# A nanobody against a nuclear receptor 2C2-associated protein-like target

The starting design was a 113-residue nanobody, modelled with all three CDR loops and part of its framework against a nuclear receptor 2C2-associated protein-like sequence from Phlebobranchia, possibly a single domain. All structures and outcomes here were computed rather than measured, and real binding may differ.

Target: MSLIKSATNVRVSSVLNRDVKQYGKKYLFDNNEDTCWNSDQGDLQWIKIKLEQSCQVEHNLKLSVQFQGGFSSKHCHLELIYDGNIAATADCYPEDVNSMQTFNLKLSASSDLQLYDEVKINFKETTDFFGRVTIYSLDLTQL

Starting binder: DVQLVESGGGLVQPGGSLRLSCAASESISKRYHMAWYRQGPGEQRELVAVIFGRGTTEYADSVKGRFTISRDNAKNMVYLLMSNLRPEDTAVYYCNRGDRRPWGQGTQVTVSS

The two are predicted to dock like this:
């Protein structure tokens, strides 16, 4: 089931020129290929998704993401968080292309915690010369 | 596959101007960011300018104030207006939509007295 539909809050690391009207986080989930979240420059780009209800670590996840090539991440590192502590992690390695990409993620437990209520997606190995990331669409579903 | 064809390069004296053009072989959605890159002799390819889908422009510090990127979505064209050219601007210039399609041939700009 989509974790985005149960989100109470979404935060992003930055927005290009702080222009939330044109490039803000709302465009990650609006099902409109003509709109995007665009980060500002920097080497630490991320999305945090706070969930209304806790989810169980034992269930794997599916990530769907559509970047702009040249403004993408070749290594997405997910942290599943409960009350500030990492319960599990997952990794995937997108190609630097414009098309939608989907990854079945296997969770690696990091502690005895069996629940999480927040997901942080860290965008590592960015392909833009200044570390910007452009995402037209993102979805995260529990398998 | 969309093809992007660069043109408008040439030999120019320092202080001169050139306008580069990038023509797409088929329609490009206006949402896509378009960018110019360059690769000088013995150098790595570097980003020169980007025009984002909603029209915001950004430039490398080395060209800010001298180069202007623009686009005409109706004609599937992207432009780079270069002024006050310097010898260090000598490079092959490429445009790219960001797809990892093979890079085009580029257009050579040579700034020499």
């Amino acid at each position: 089931m989509s974790l985005i539909k149960s989100a109470t809050n979404v935060r992003v690391s930055s927005v290009l020129n702080r222009d939330v009207k044109q490039y803000g986080k709302k465009y990650l989930f609006d099902n409109n290929e003509d709109t995007c979240w665009n980060s500002d420059q920097g080497d630490l780009q991320w999305i945090k998704i706070k969930l209304e209800q806790s989810c169980q670590v034992e269930h794997n996840l599916k990530l769907s993401v559509q970047f702009q090539g040249g403004f993408s991440s070749k290594h997405c590192h997910l942290e599943l968080i409960y009350d500030g502590n990492i319960a599990a992690t997952a990794d995937c390695y997108p190609e630097d292309v414009n098309s939608m990409q989907t990854f079945n993620l296997k969770l690696s437990a990091s502690s005895d915690l069996q629940l999480y209520d927040e997901v942080k997606i860290n965008f590592k190995e960015t392909t833009d010369f200044f570390g910007r990331v452009t995402i037209y669409s993102l979805d995260l579903t529990q398998l | 596959d969309v093809q992007l064809v660069e043109s408008g390069g040439g030999l120019v004296q320092p202080g001169g101007s050139l306008r580069l053009s990038c023509a797409a072989s088929e329609s490009i959605s206006k949402r896509y960011h378009m960018a110019w890159y360059r690769q000088g002799p013995g150098e790595q390819r570097e980003l020169v300018a980007v025009i984002f889908g909603r029209g915001t422009t950004e430039y490398a510090d080395s060209v800010k104030g001298r180069f202007t990127i623009s686009r005409d979505n109706a004609k599937n064209m992207v432009y780079l207006l270069m002024s006050n050219l310097r010898p260090e601007d000598t490079a092959v210039y490429y445009c790219n939509r960001g797809d990892r399609r093979p890079w085009g041939q580029g257009t050579q700009v040579t700034v020499s007295s």

Numbering runs sequentially along each chain, without an antibody scheme. In CDR1, R31 formed a salt bridge with target E33, while H33 hydrogen-bonded to target N38, T134 and Q68. CDR2 lay across target L16 and Y23, and in CDR3, D99 hydrogen-bonded to target N98. Framework L47 rested against target F129 and F130.

Each variant was built on the best design so far, called the reference, and compared with it. All substitutions were in the binder.

## CDR1 and CDR2

With Y32->R, predicted association with the target deteriorated sharply. The tyrosine had rested against target N98, whereas the arginine variant could not be placed with confidence. Perhaps a flexible, charged chain was a poor replacement for the flat ring.

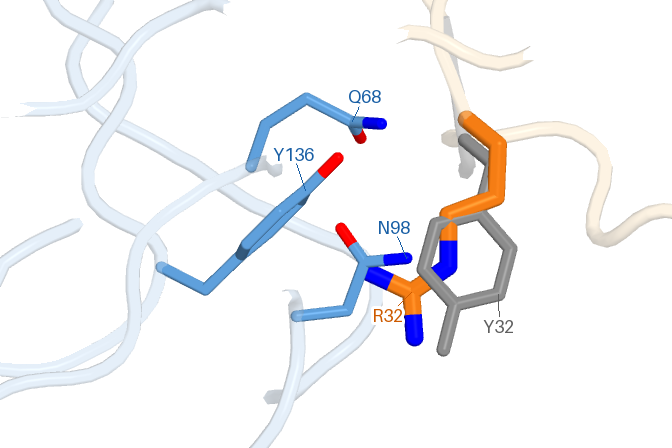
Y32->R near target Q68, N98 and Y136, with the old side chain gray, the new one orange and target residues blue. Only one of the repeated predictions is pictured each time, with dashes for its possible hydrogen bonds; only those that persist from model to model count as bonds in the text.

The CDR2 substitution T56->I greatly weakened predicted binding. Threonine had touched target L16 and Y23 and hydrogen-bonded to the latter. Isoleucine is also branched but lacks the hydroxyl, which may have mattered, although no reliable pose emerged to confirm it.

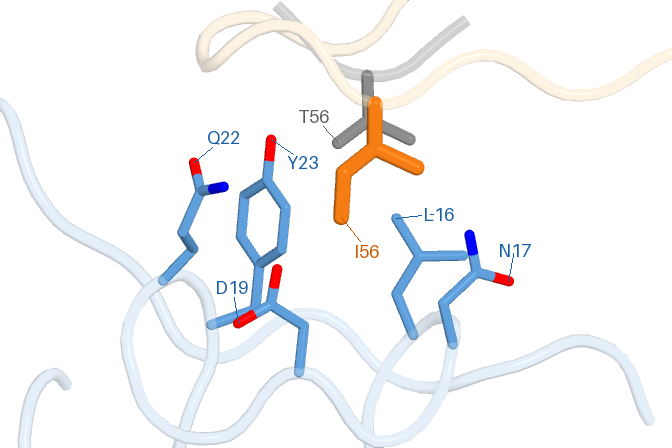
T56->I near target L16, N17 and Y23.

In the variant combining H33->N, G53->N and R54->G, the modelled bond with the target was stronger than in the reference. N33 kept the histidine's hydrogen bonds to target N38, T134 and Q68, and N53 added one to N38, where glycine had made no steady contact. G54 traded arginine's packing against target Q22 and Y23 for a backbone hydrogen bond to Y23.

Small amides can both donate and accept hydrogen bonds, which plausibly suited this polar patch, but no substitution could be credited alone. All three were carried forward.

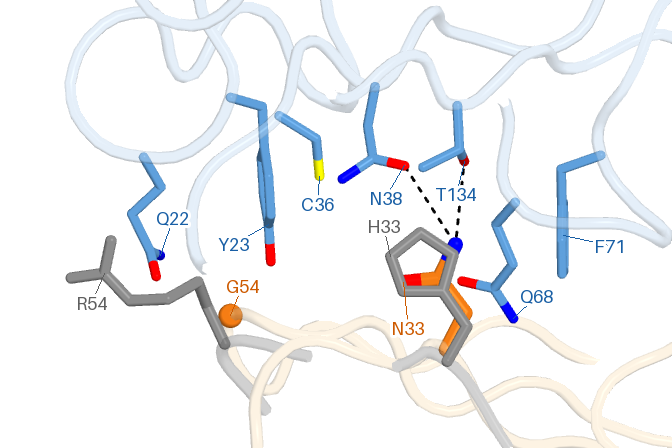
H33->N and R54->G among target Q22, Y23, N38, Q68 and T134.

## CDR3 and the neighboring loops

According to the prediction, the variant with N33->L and G98->L bound far worse than the reference. It gave no dependable pose. Leucine could not supply the side-chain hydrogen bonds of N33, and it added bulk where G98 had only grazed target G69, G70 and D96. Either could have been responsible.

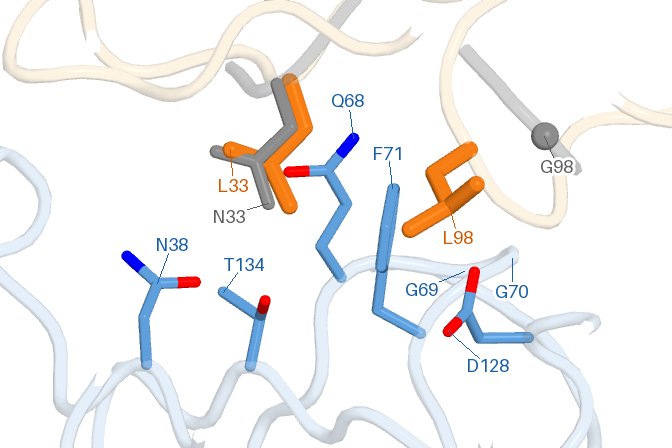
N33->L and G98->L, laid onto the earlier design's pose, near target N38, Q68, G69 and G70.

The computed verdict on D99->L was unfavorable. Aspartate had touched target G69 and hydrogen-bonded to target N98, while leucine lay against target G70 and T127 instead. The new packing apparently did not repay the lost polar contact.

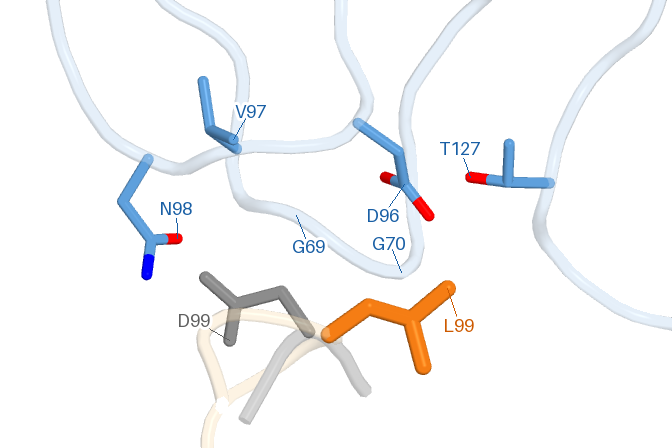
D99->L near target G69, G70, N98 and T127.

With G54->R and R100->M, predicted association improved. The restored R54 again lay along target Q22 and Y23, replacing glycine's backbone hydrogen bond. Position 100 made no steady target contact with either side chain, so contacts could not explain any contribution from it. Both substitutions entered the reference.

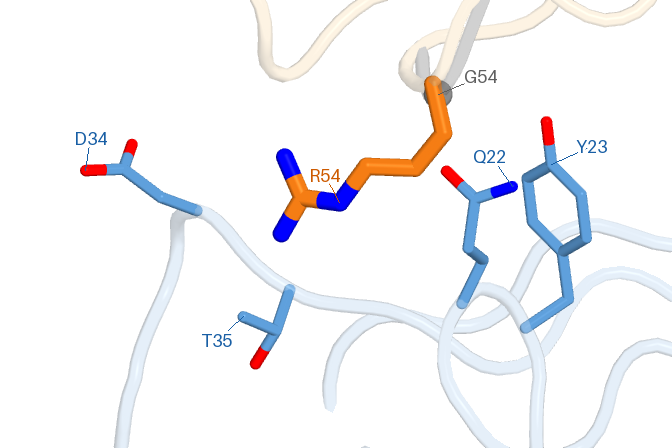
G54->R beside target Q22 and Y23.

## Around position 32 in CDR1

On this new background, Y32->R weakened predicted binding. The tyrosine now rested against target Q68, and arginine lay against target Y136 instead. The repeated loss suggested that the ring suited this position better.

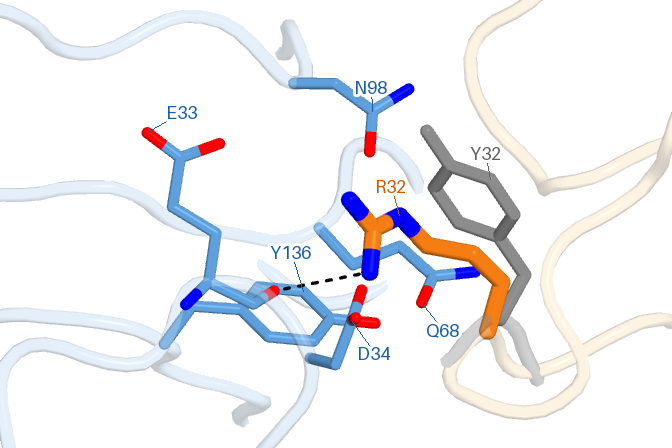
Y32->R near target Q68 and Y136.

In the variant pairing Y32->R with D99->F, the modelled bond was far weaker than in the reference. Here R32 kept the contact with target Q68, but F99 lost the hydrogen bond to target N98 and only skimmed G70, D96 and T127. The drop exceeded that for Y32->R alone, suggesting an added cost from removing the aspartate.

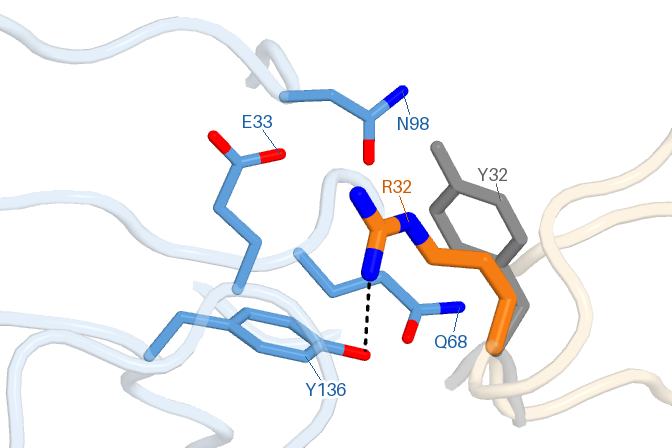
Y32->R near target Q68, N98 and Y136.

The variant with Y32->R and G55->E was predicted to bind far worse than the reference. R32 left target Q68 and hydrogen-bonded to the backbone of target E33, while binder R31 lost its salt bridge and packing with that glutamate. The new arginine may have disturbed its neighbor. Position 55 only brushed target Y23 before and after, leaving its role unclear.

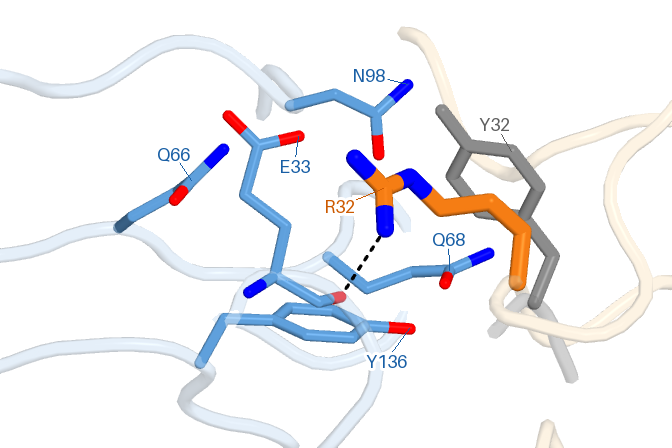
Y32->R near target E33, Q68 and Y136.

## The target's glycine loop and R132

The computed verdict on G98->Y was strongly unfavorable. Tyrosine pressed against target G69 and G70, which glycine had scarcely reached. However, binder D99 lost its hydrogen bond to target N98, and binder V50 lost contact with target F71. The ring probably needed more room than the site offered.

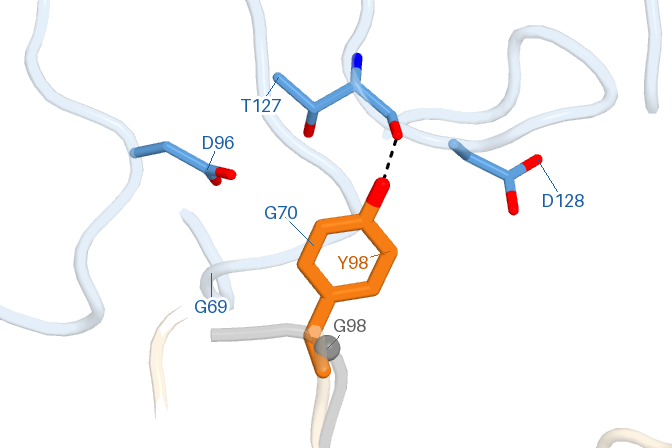
G98->Y beside target G69, G70 and D96.

With E58->A in CDR2, predicted association improved. In the reference, the glutamate had formed a salt bridge with target R132 but also sat near the negative charge of target D40. Alanine only grazed R132. Relieving the repulsion may have outweighed losing the bridge, a reminder to look at all the charges around a side chain. A58 was carried forward.

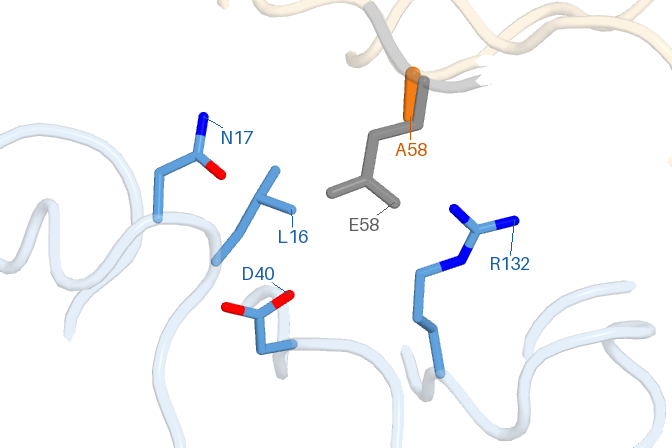
E58->A near target D40 and R132.

Together, A58->P and D99->V greatly weakened predicted binding. Proline, like alanine, hardly reached target R132, though it may have strained the backbone. Valine gave up the hydrogen bond to target N98 and the close contact with G69. A new backbone hydrogen bond between binder G98 and target G70 did not rescue the variant.

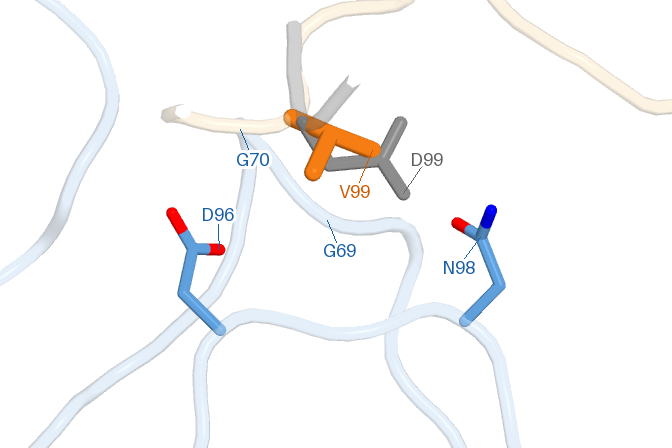
D99->V near target G69, G70 and N98.

In the variant with N53->S and D99->I, the modelled bond was weaker than in the reference. The shorter serine lost the hydrogen bond to target N38, and isoleucine exchanged target G69 and N98 for F129. Binder R97 also lost its backbone hydrogen bond to target Q68. The costs of the two substitutions could not be separated.

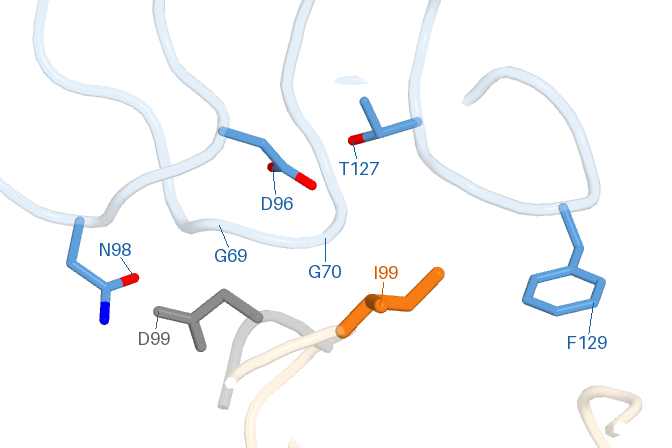
D99->I near target G69, N98 and F129.

## The target's acidic and aromatic patches

According to the prediction, the variant with R31->G and R54->S bound far worse than the reference. R31 had lain against target E33, D34 and Y136, pairing its positive charge with E33, while R54 had covered target Q22 and Y23. No trustworthy pose remained. An earlier reference had managed with glycine at 54, so R31 was the likelier cause, though it was never changed alone.

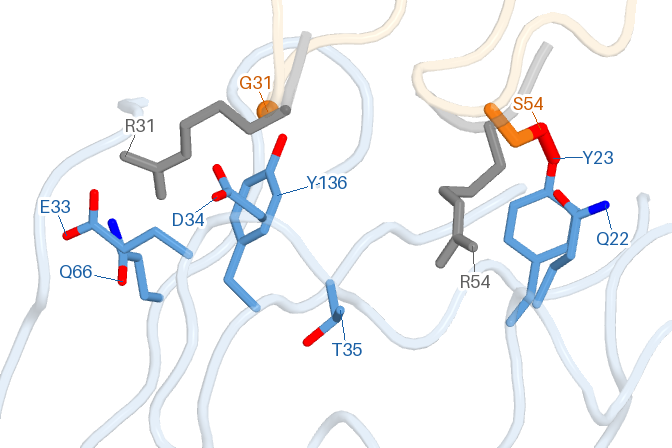
R31->G and R54->S near target Q22, Y23, E33, D34 and Y136.

The computed verdict on D99->W was strongly unfavorable. Tryptophan reached target F129 but abandoned G69 and the hydrogen bond to N98, and binder V50 came away from target F71. Once more, hydrophobic contact seemed a poor exchange for the aspartate's polar one.

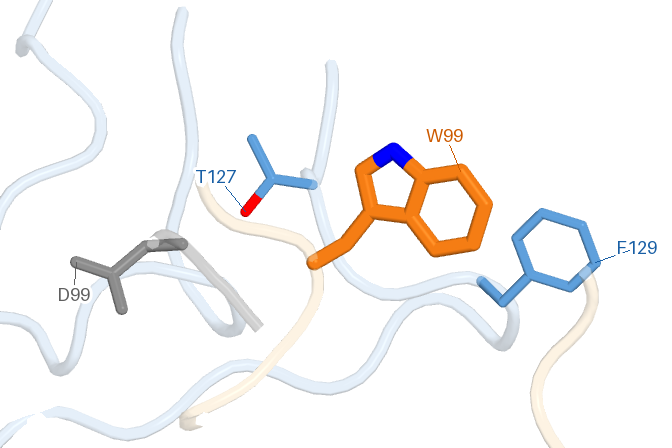
D99->W near target T127 and F129, with the old binder laid onto the new pose.

With F52->W, R54->Y and R97->K, predicted association deteriorated sharply. W52 kept phenylalanine's contacts with target L16, Y23 and R132 and gained a hydrogen bond to target N38, while binder N53 lost its own bond to that residue. Y54 and K97 preserved their predecessors' contacts, but binder R31 slipped from target D34 and binder D99 from target G69. The larger ring may have displaced N53, though no substitution was tested alone.

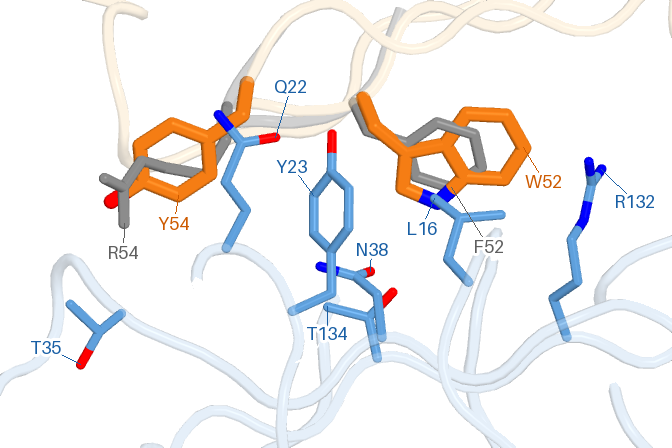
F52->W and R54->Y near target L16, Q22, Y23, N38 and R132.

## What the target asks of a binder

The best design carried H33->N, G53->N, E58->A and R100->M, with R54 restored. It was predicted to bind far better than the start, with a confidently modelled interface.

Final binder: DVQLVESGGGLVQPGGSLRLSCAASESISKRYNMAWYRQGPGEQRELVAVIFNRGTTAYADSVKGRFTISRDNAKNMVYLLMSNLRPEDTAVYYCNRGDMRPWGQGTQVTVSS

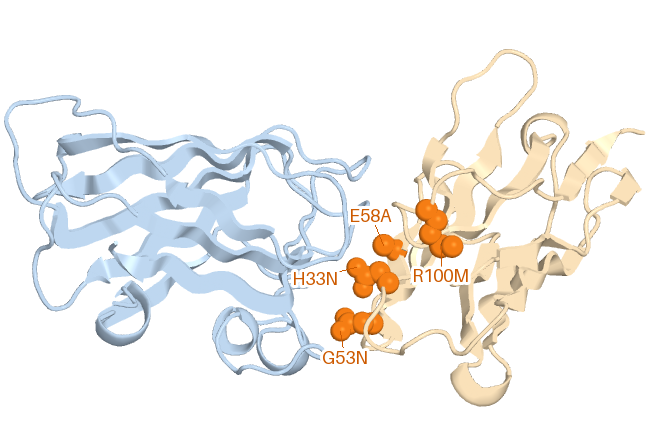
The final complex, with the target pale blue, the binder pale orange and side chains that differ from the start as orange spheres.

The predictions favored a binder with a positive R31 facing target E33 and D34, tyrosine at 32 beside target Q68, and small amides at 33 and 53 bonding to target N38. Around target L16 and Y23, they favored F52, R54 and the hydroxyl-bearing T56. Binder L47 and V50, never varied, supplied hydrophobic contact with target F129, F130 and F71. In CDR3, the preference was for glycine at 98 and an aspartate at 99 reaching target N98.

The predictions argued against arginine at 32, bulk at 98, hydrophobic replacements at 56 or 99, and glutamate at 58 near target D40. Overall, they favored compact polar side chains that kept the hydrogen-bond network intact over larger ones that gained contact at their neighbors' expense.